# Side-chain swaps in a nanobody against a DUF2203 family protein

Target, a DUF2203 family protein from Chloroflexota: MERRQFTLDEANALVPWLEETFQRLANMRREQTDAQSRLDELLEHRGSNGSSSSNETMQQAQGNVDRLARLMEEGFQDILAEGIIVRDVATGLVDFPSQREGREVFLCWIRGEEPIDFWHETNRGFAHRQPL

Starting nanobody (VHH), numbered sequentially along its chain: QVQLVESGGGSAQPGGSLRLSCAVSGSTSNILAMGWFRQAPGKQRELVARIIKDSGRTNYADSVKGRFTISRDNGWNTVYLQSNSLKPEDSAVYYCNVIIKDEAELTGLTYWGQGTQVTVSS

Structure prediction before any mutation:
């Protein structure tokens, strides 16, 4: 087994897709937070209003929480399936394994950057990245 | 440990068809994707087709779109490549691959089969 090795051009070609994917994940995270808050509110008031209409609304709220969790996991796994290393999902920080002067390094990208302009050694991270 | 065995290769005439199969054995619970690559003599290995497990999304090389179809069984134990309207430039060794989630590094790791030869007469 092996890590996929990216050229700079290959990694840059994925940046627009990564931007879209992290935006979608962020949107789904907000929507899931709202759905969970709705569910929590309904559960808090269950004892004072246990009608069948209230039960159906709780089922819908729970279904939304579950659906969004599945969609977020799918988006995350799509990134991993490319062989990209995810360092921080919330900020959109990833590394691309690459070759520099005959050794493996990581091309470093964080959401909002275009093109990819930084790299670091495999035993370093974002704080130690260097210009390409 | 994951093992991949390709089958279904062989010779075809231009315009013909072949169906490639890849049997996947071992620990398959963390599969992210399955796919097919090919390599002709003196050329780099190139993606032919890939299918992502959770989303069902497929990717095809431009050179095979509309002619090749990737599919799999429900258990993700076998991935198939239906190769129609074959051309001499499709001649290559075809490699199955599987991408397995690495939870420790939060990435995907690639396993390769040994390859199966496809030859389309010129």
């Amino acid at each position: 087994m092996e890590r996929r090795q990216f050229t700079l051009d290959e990694a840059n070609a994925l940046v627009p897709w990564l931007e879209e994917t992290f935006q979608r994940l962020a949107n789904m995270r907000r929507e899931q937070t709202d759905a969970q808050s709705r569910l929590d509110e309904l559960l808090e008031h269950r004892g004072s209003n246990g009608s069948s209409s209230s039960n159906e609304t709780m089922q819908q709220a729970q279904g939304n929480v579950d659906r969004l969790a599945r969609l977020m996991e799918e988006g995350f796994q799509d990134i991993l399936a490319e062989g990209i290393i995810v360092r921080d999902v919330a900020t959109g920080l990833v590394d691309f394994p690459s070759q520099r002067e005959g050794r493996e390094v990581f091309l470093c990208w964080i959401r909002g950057e275009e093109p990819i302009d930084f790299w670091h050694e495999t035993n370093r991270g974002f704080a130690h990245r260097q210009p390409l | 440990q994951v093992q991949l065995v390709e089958s279904g290769g062989g010779s075809a005439q231009p315009g013909g068809s072949l169906r490639l199969s890849c049997a996947v054995s071992g620990s398959t619970s963390n599969i992210l994707a399955m796919g097919w690559f090919r390599q002709a003599p003196g050329k780099q290995r190139e993606l032919v087709a890939r299918i992502i497990k959770d989303s069902g999304r497929t990717n095809y090389a431009d050179s095979v779109k509309g002619r090749f179809t990737i599919s799999r069984d429900n258990g993700w134990n076998t991935v198939y490549l239906q190769s129609n309207s074959l051309k001499p430039e499709d001649s290559a060794v075809y490699y199955c691959n599987v991408i397995i989630k690495d939870e420790a590094e939060l990435t995907g790791l690639t396993y390769w089969g040994q390859g199966t030869q496809v030859t389309v007469s010129s």

All structures and binding outcomes below were computed, not measured.

## 1. L32Y/G108D/Y111S

In the starting binder, Leu32 of CDR1 rested against the target's helical Gln77, Leu80 and Ala81. In CDR3, Gly108 made a backbone hydrogen bond with target Leu80, and Tyr111 touched target Met1. The triple mutant was predicted to bind worse, so the start remained the working design. It could not be placed reliably on the target. Added bulk at 32 or 108 may have crowded the helix, but the swaps could not be separated.

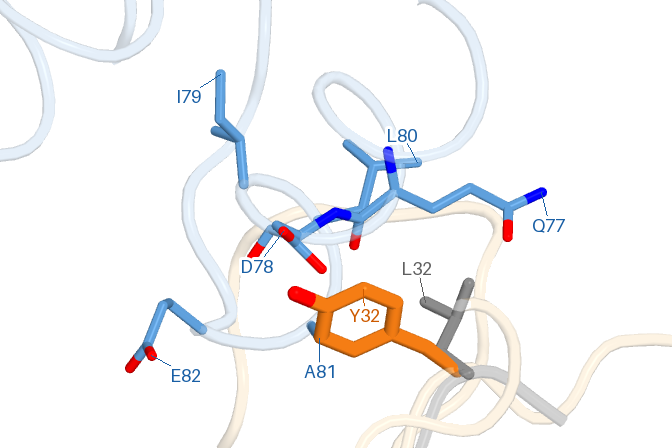
L32Y laid onto the earlier pose near target Gln77, Leu80 and Ala81, with the old side chain gray, the new one orange and target residues blue. Dashes in these pictures mark polar contacts in a single prediction; the text goes by what most predictions agree on, which may be fewer bonds.

## 2. K101R

The binder's Lys101, in CDR3, formed a salt bridge with target Glu73 and lay against Leu80. With arginine, predicted binding was far better, and this mutant became the working design. Arg101 kept both contacts and also reached target Phe76. Its broad, flat guanidinium group probably covered more of the helix while still pairing with the acid.

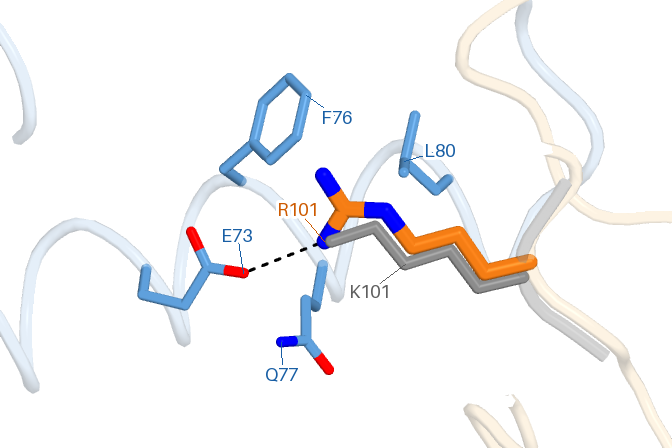
K101R with target Glu73, Phe76, Gln77 and Leu80.

## 3. R101L/D102R/T110N

Three CDR3 residues changed: Arg101, which contacted target Glu73, Phe76 and Leu80; Asp102, which had no consistent partner; and Thr110, whose backbone bonded to that of target Glu2. The mutant was predicted to bind far worse and was dropped. No dependable binding position emerged. Removing the charge that paired with Glu73 was a plausible cause, though the other swaps may have contributed.

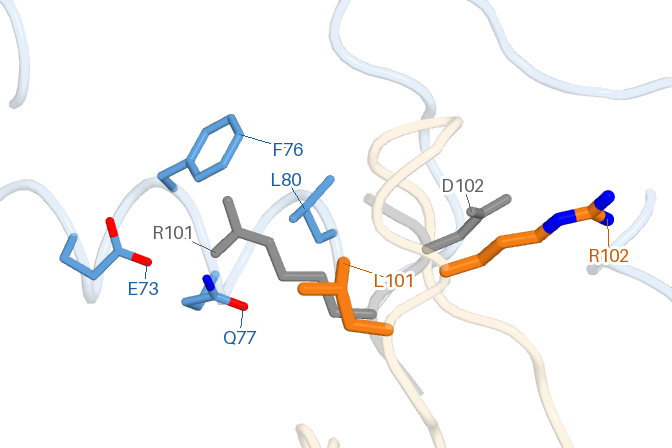
R101L and D102R with target Glu73, Phe76, Gln77 and Leu80.

## 4. E105A/G108L/L109R

In CDR3, Glu105 formed a salt bridge with target Arg3, Gly108 bonded to the backbone of target Leu80, and Leu109 lay against target Met1 and Arg3. Predicted binding was far worse, leaving the working design unchanged. The mutant's placement was uncertain. Trading an acid for a base near Arg3 could have turned attraction into repulsion, and leucine may not have fitted at 108, but neither effect was isolated.

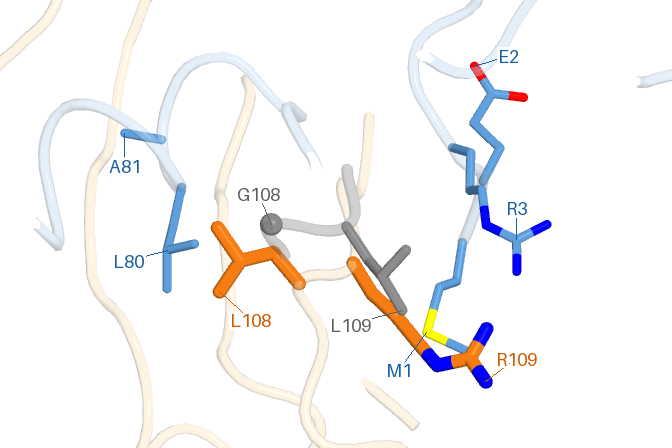
G108L and L109R laid onto the earlier pose near target Met1, Arg3 and Leu80.

## 5. L106T

The binder's Leu106, in CDR3, touched target Phe76 and shared a backbone hydrogen bond with Val86, on a target strand. Threonine gave a mutant predicted to bind far worse, and leucine stayed. The complex could no longer be modelled with confidence. The shorter, branched side chain probably could not reach across to Phe76 while the backbone stayed paired with the strand.

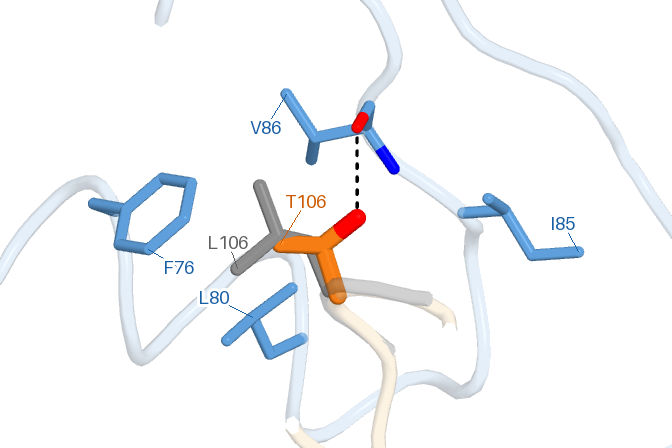
L106T with target Phe76, Leu80, Ile85 and Val86.

## 6. R101L

This swap alone replaced the CDR3 arginine that paired with target Glu73 and covered Phe76 and Leu80. The mutant was predicted to bind far worse and was set aside. It had no reliable position on the target, so this swap could by itself account for mutant 3. Leucine might suit the two nonpolar neighbours, but the site apparently needed the long, positive side chain that lysine and arginine both offer.

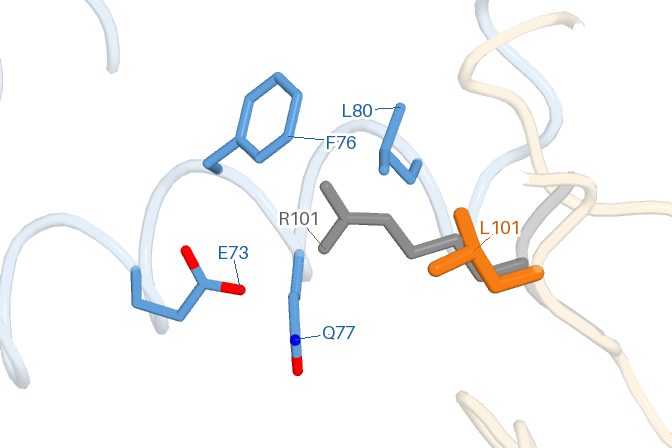
R101L with target Glu73, Phe76, Gln77 and Leu80.

## 7. T110R

Thr110 of CDR3 held the target's N-terminal loop through a backbone hydrogen bond with Glu2. The arginine mutant was predicted to bind far better and replaced the working design. Arg110 kept that bond and lay against target Arg4, despite their like charges. Arginines can stack against one another, and the added contact may have outweighed the repulsion.

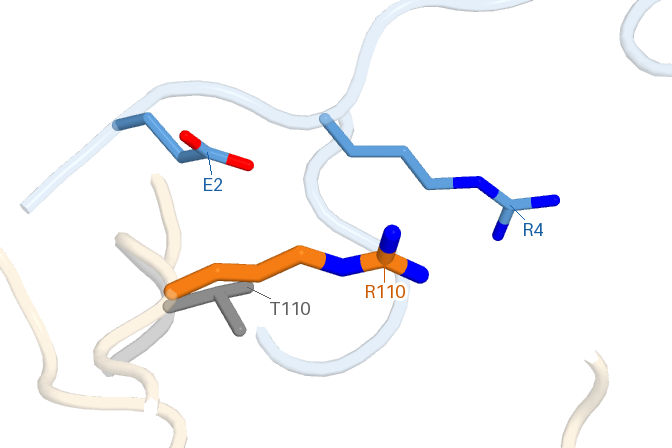
T110R with target Glu2 and Arg4.

## 8. I99P

The binder's Ile99, in CDR3, sat against Ala81 on the target helix. Proline was predicted to bind worse and was not kept. Pro99 only grazed Ala81. Its ring probably covered the alanine less well, and it may also have distorted the base of CDR3, since proline restricts the backbone and lacks an amide hydrogen.

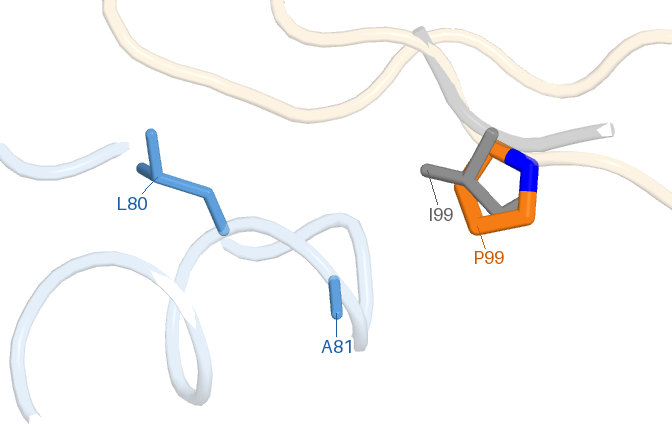
I99P with target Leu80 and Ala81.

## 9. R50S

Arg50, in CDR2, formed a salt bridge with target Glu82. Predicted binding was far worse with serine, so arginine was retained. Ser50 made no lasting contact with the target, and a new hydrogen bond from binder Arg101 to target Gln77 did not compensate. The short, neutral side chain left Glu82 without this partner, which likely explained the decline.

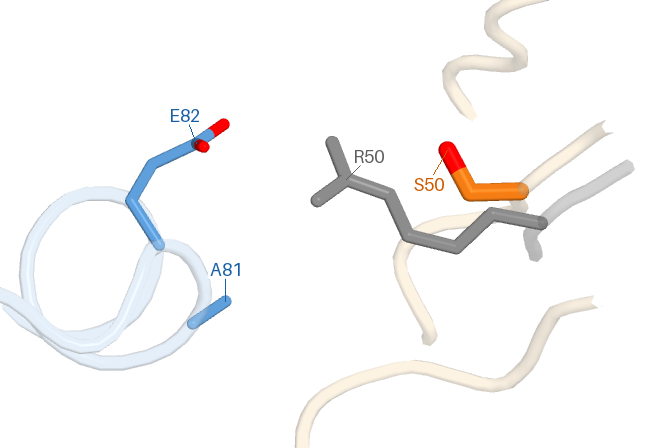
R50S with target Ala81 and Glu82.

## 10. R57L

Another CDR2 arginine, Arg57, formed a salt bridge with target Asp78. The leucine mutant was predicted to bind about as well as the working design, which stayed in place. Leu57 had no regular target contact, while binder Arg101 again gained a hydrogen bond to target Gln77. The lost bridge apparently contributed little, perhaps because water competed for it.

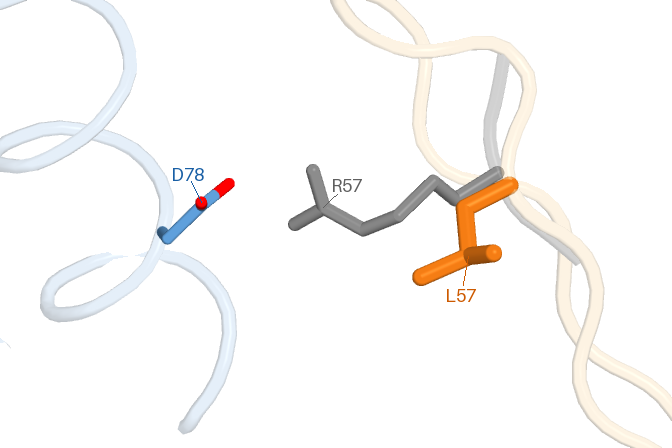
R57L with target Asp78.

## 11. T107F

Thr107 of CDR3 hydrogen-bonded to the backbone of target Gly83 and Ile84, in the loop after the helix, and touched Ile85. With phenylalanine, the binder was predicted to bind far worse, and the swap was discarded. No trustworthy arrangement of the complex was found. The ring had no hydroxyl to offer the target backbone and was probably too large for the space.

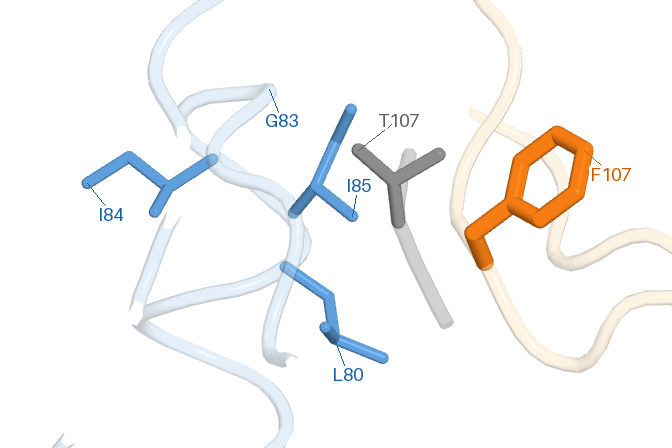
T107F laid onto the earlier pose near target Gly83, Ile84 and Ile85.

## 12. G108T

Gly108 of CDR3, whose backbone bonded to that of target Leu80, was changed on its own. The mutant was predicted to bind far worse, and glycine remained. Its placement was unreliable, as with the mutants carrying aspartate or leucine here. This close approach to the helix probably left no room for a side chain, or required backbone angles that favor glycine.

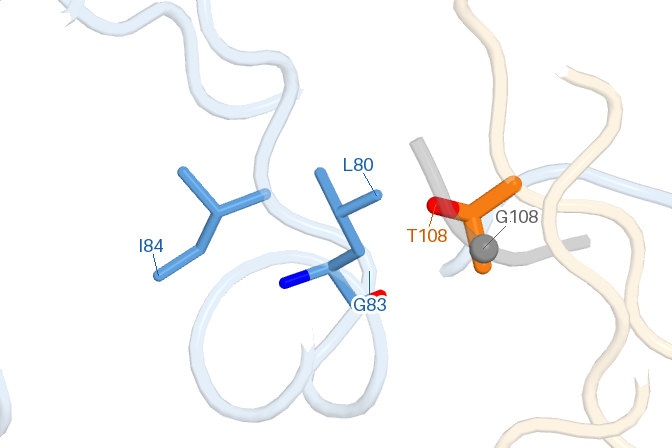
G108T laid onto the earlier pose near target Leu80, Gly83 and Ile84.

## 13. D54N/I99V/Y111D

Asp54 of CDR2 hydrogen-bonded to target Gln77, while in CDR3 Ile99 touched target Ala81 and Tyr111 touched target Met1. Together the swaps were predicted to bind better, and all three entered the working design.

Each new residue kept its predecessor's contact, and Asn54 also met target Glu74. Binder Ile100 gained contact with target Met1, and Leu109 with Glu2. Binder Arg57 lost its bridge to target Asp78, and framework Trp112 lost its packing against target Glu2. Removing a negative charge beside this acidic helix may have helped, but no single swap could be credited.

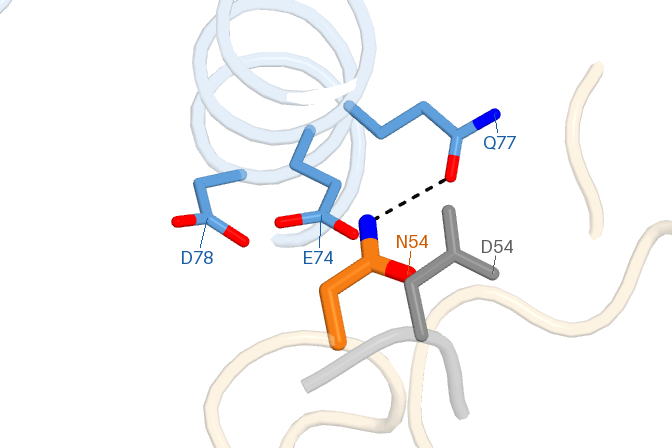
D54N with target Glu74, Gln77 and Asp78.

## 14. R57S

By now, Arg57 of CDR2 only brushed target Trp17. Serine left predicted binding essentially unchanged and was not adopted. Ser57 had no persistent target contact, and binder Leu109 lost touch with target Glu2. As with leucine, the result suggested that position 57 carried little of the interface.

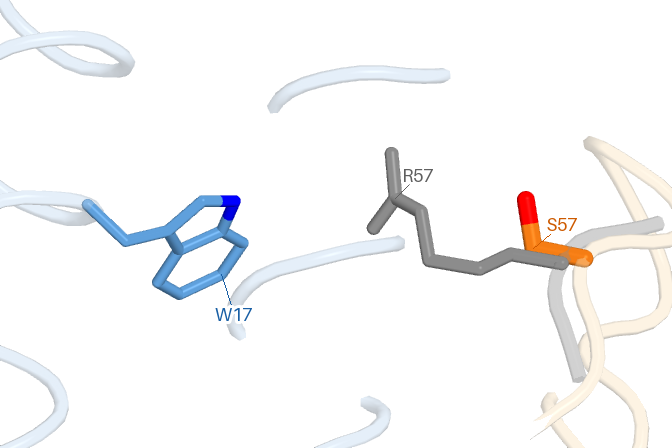
R57S with target Trp17.

## 15. E105L/L106E/R110T

In CDR3, Glu105 paired with target Arg3, Leu106 lay against target Phe76 and Val86, and Arg110 contacted target Glu2 and Arg4. This mutant was predicted to bind worse and was not carried forward.

Leu105 lost the salt bridge and only skimmed target Arg3 and Ile85. Glu106 still reached Phe76 and bonded to the Val86 backbone, but no longer nestled against that valine. Thr110 kept the backbone bond to Glu2 but lost Arg4, and binder Leu109 lost Glu2. Reversing T110R probably contributed, given mutant 7, although each swap's share was unknown.

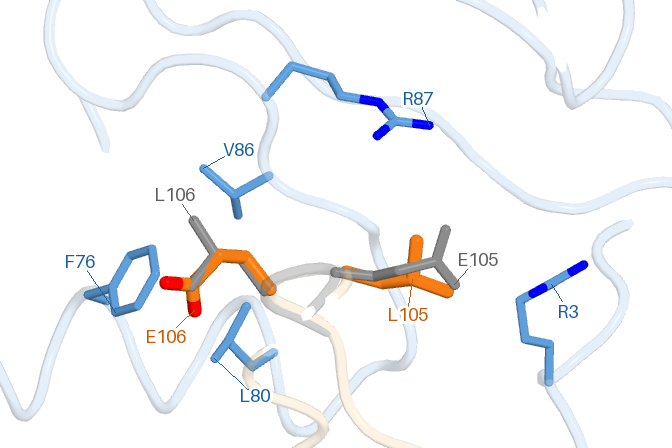
L106E and E105L with target Arg3, Phe76 and Val86.

## The resulting design

The best design overall was mutant 13, carrying D54N/I99V/K101R/T110R/Y111D. It was predicted to bind far better than the start, with a confidently modelled interface.

Its sequence: QVQLVESGGGSAQPGGSLRLSCAVSGSTSNILAMGWFRQAPGKQRELVARIIKNSGRTNYADSVKGRFTISRDNGWNTVYLQSNSLKPEDSAVYYCNVVIRDEAELTGLRDWGQGTQVTVSS

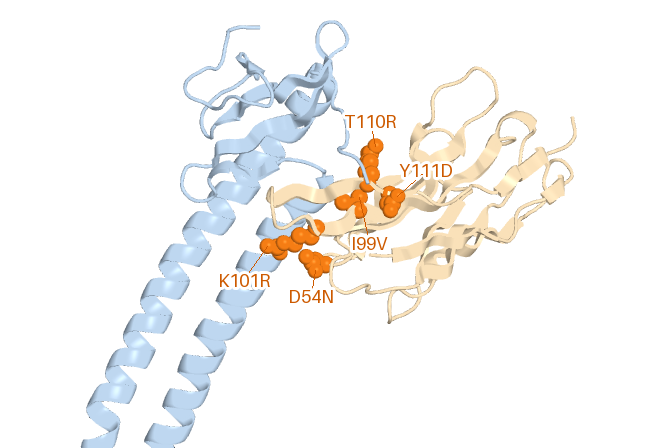
The whole final complex, with the target pale blue, the binder pale orange and side chains that differ from the start as orange spheres.

## What the target wants from a binder

The predictions favored positive side chains facing two acids on the target helix: binder Arg101 at Glu73 and Arg50 at Glu82. Arginine outperformed lysine at 101 and threonine at 110, where it lay against target Arg4. Position 57, by contrast, tolerated both leucine and serine.

They also favored a CDR3 held by hydrogen bonds to the target backbone at Val86, Ile84, Leu80 and Glu2. This went with leucine at binder position 106 to reach target Phe76, a small hydroxyl-bearing residue at 107, and glycine at 108. An aliphatic residue at 99, isoleucine or valine, covered target Ala81. Binder Leu32, Asn54, Glu105, Leu109 and Asp111 added contacts, but these positions were never changed singly.

The swaps to avoid, by these predictions, were those that removed the charge at 50 or 101, put proline at 99, shortened 106 to threonine, or added bulk at 107 or 108.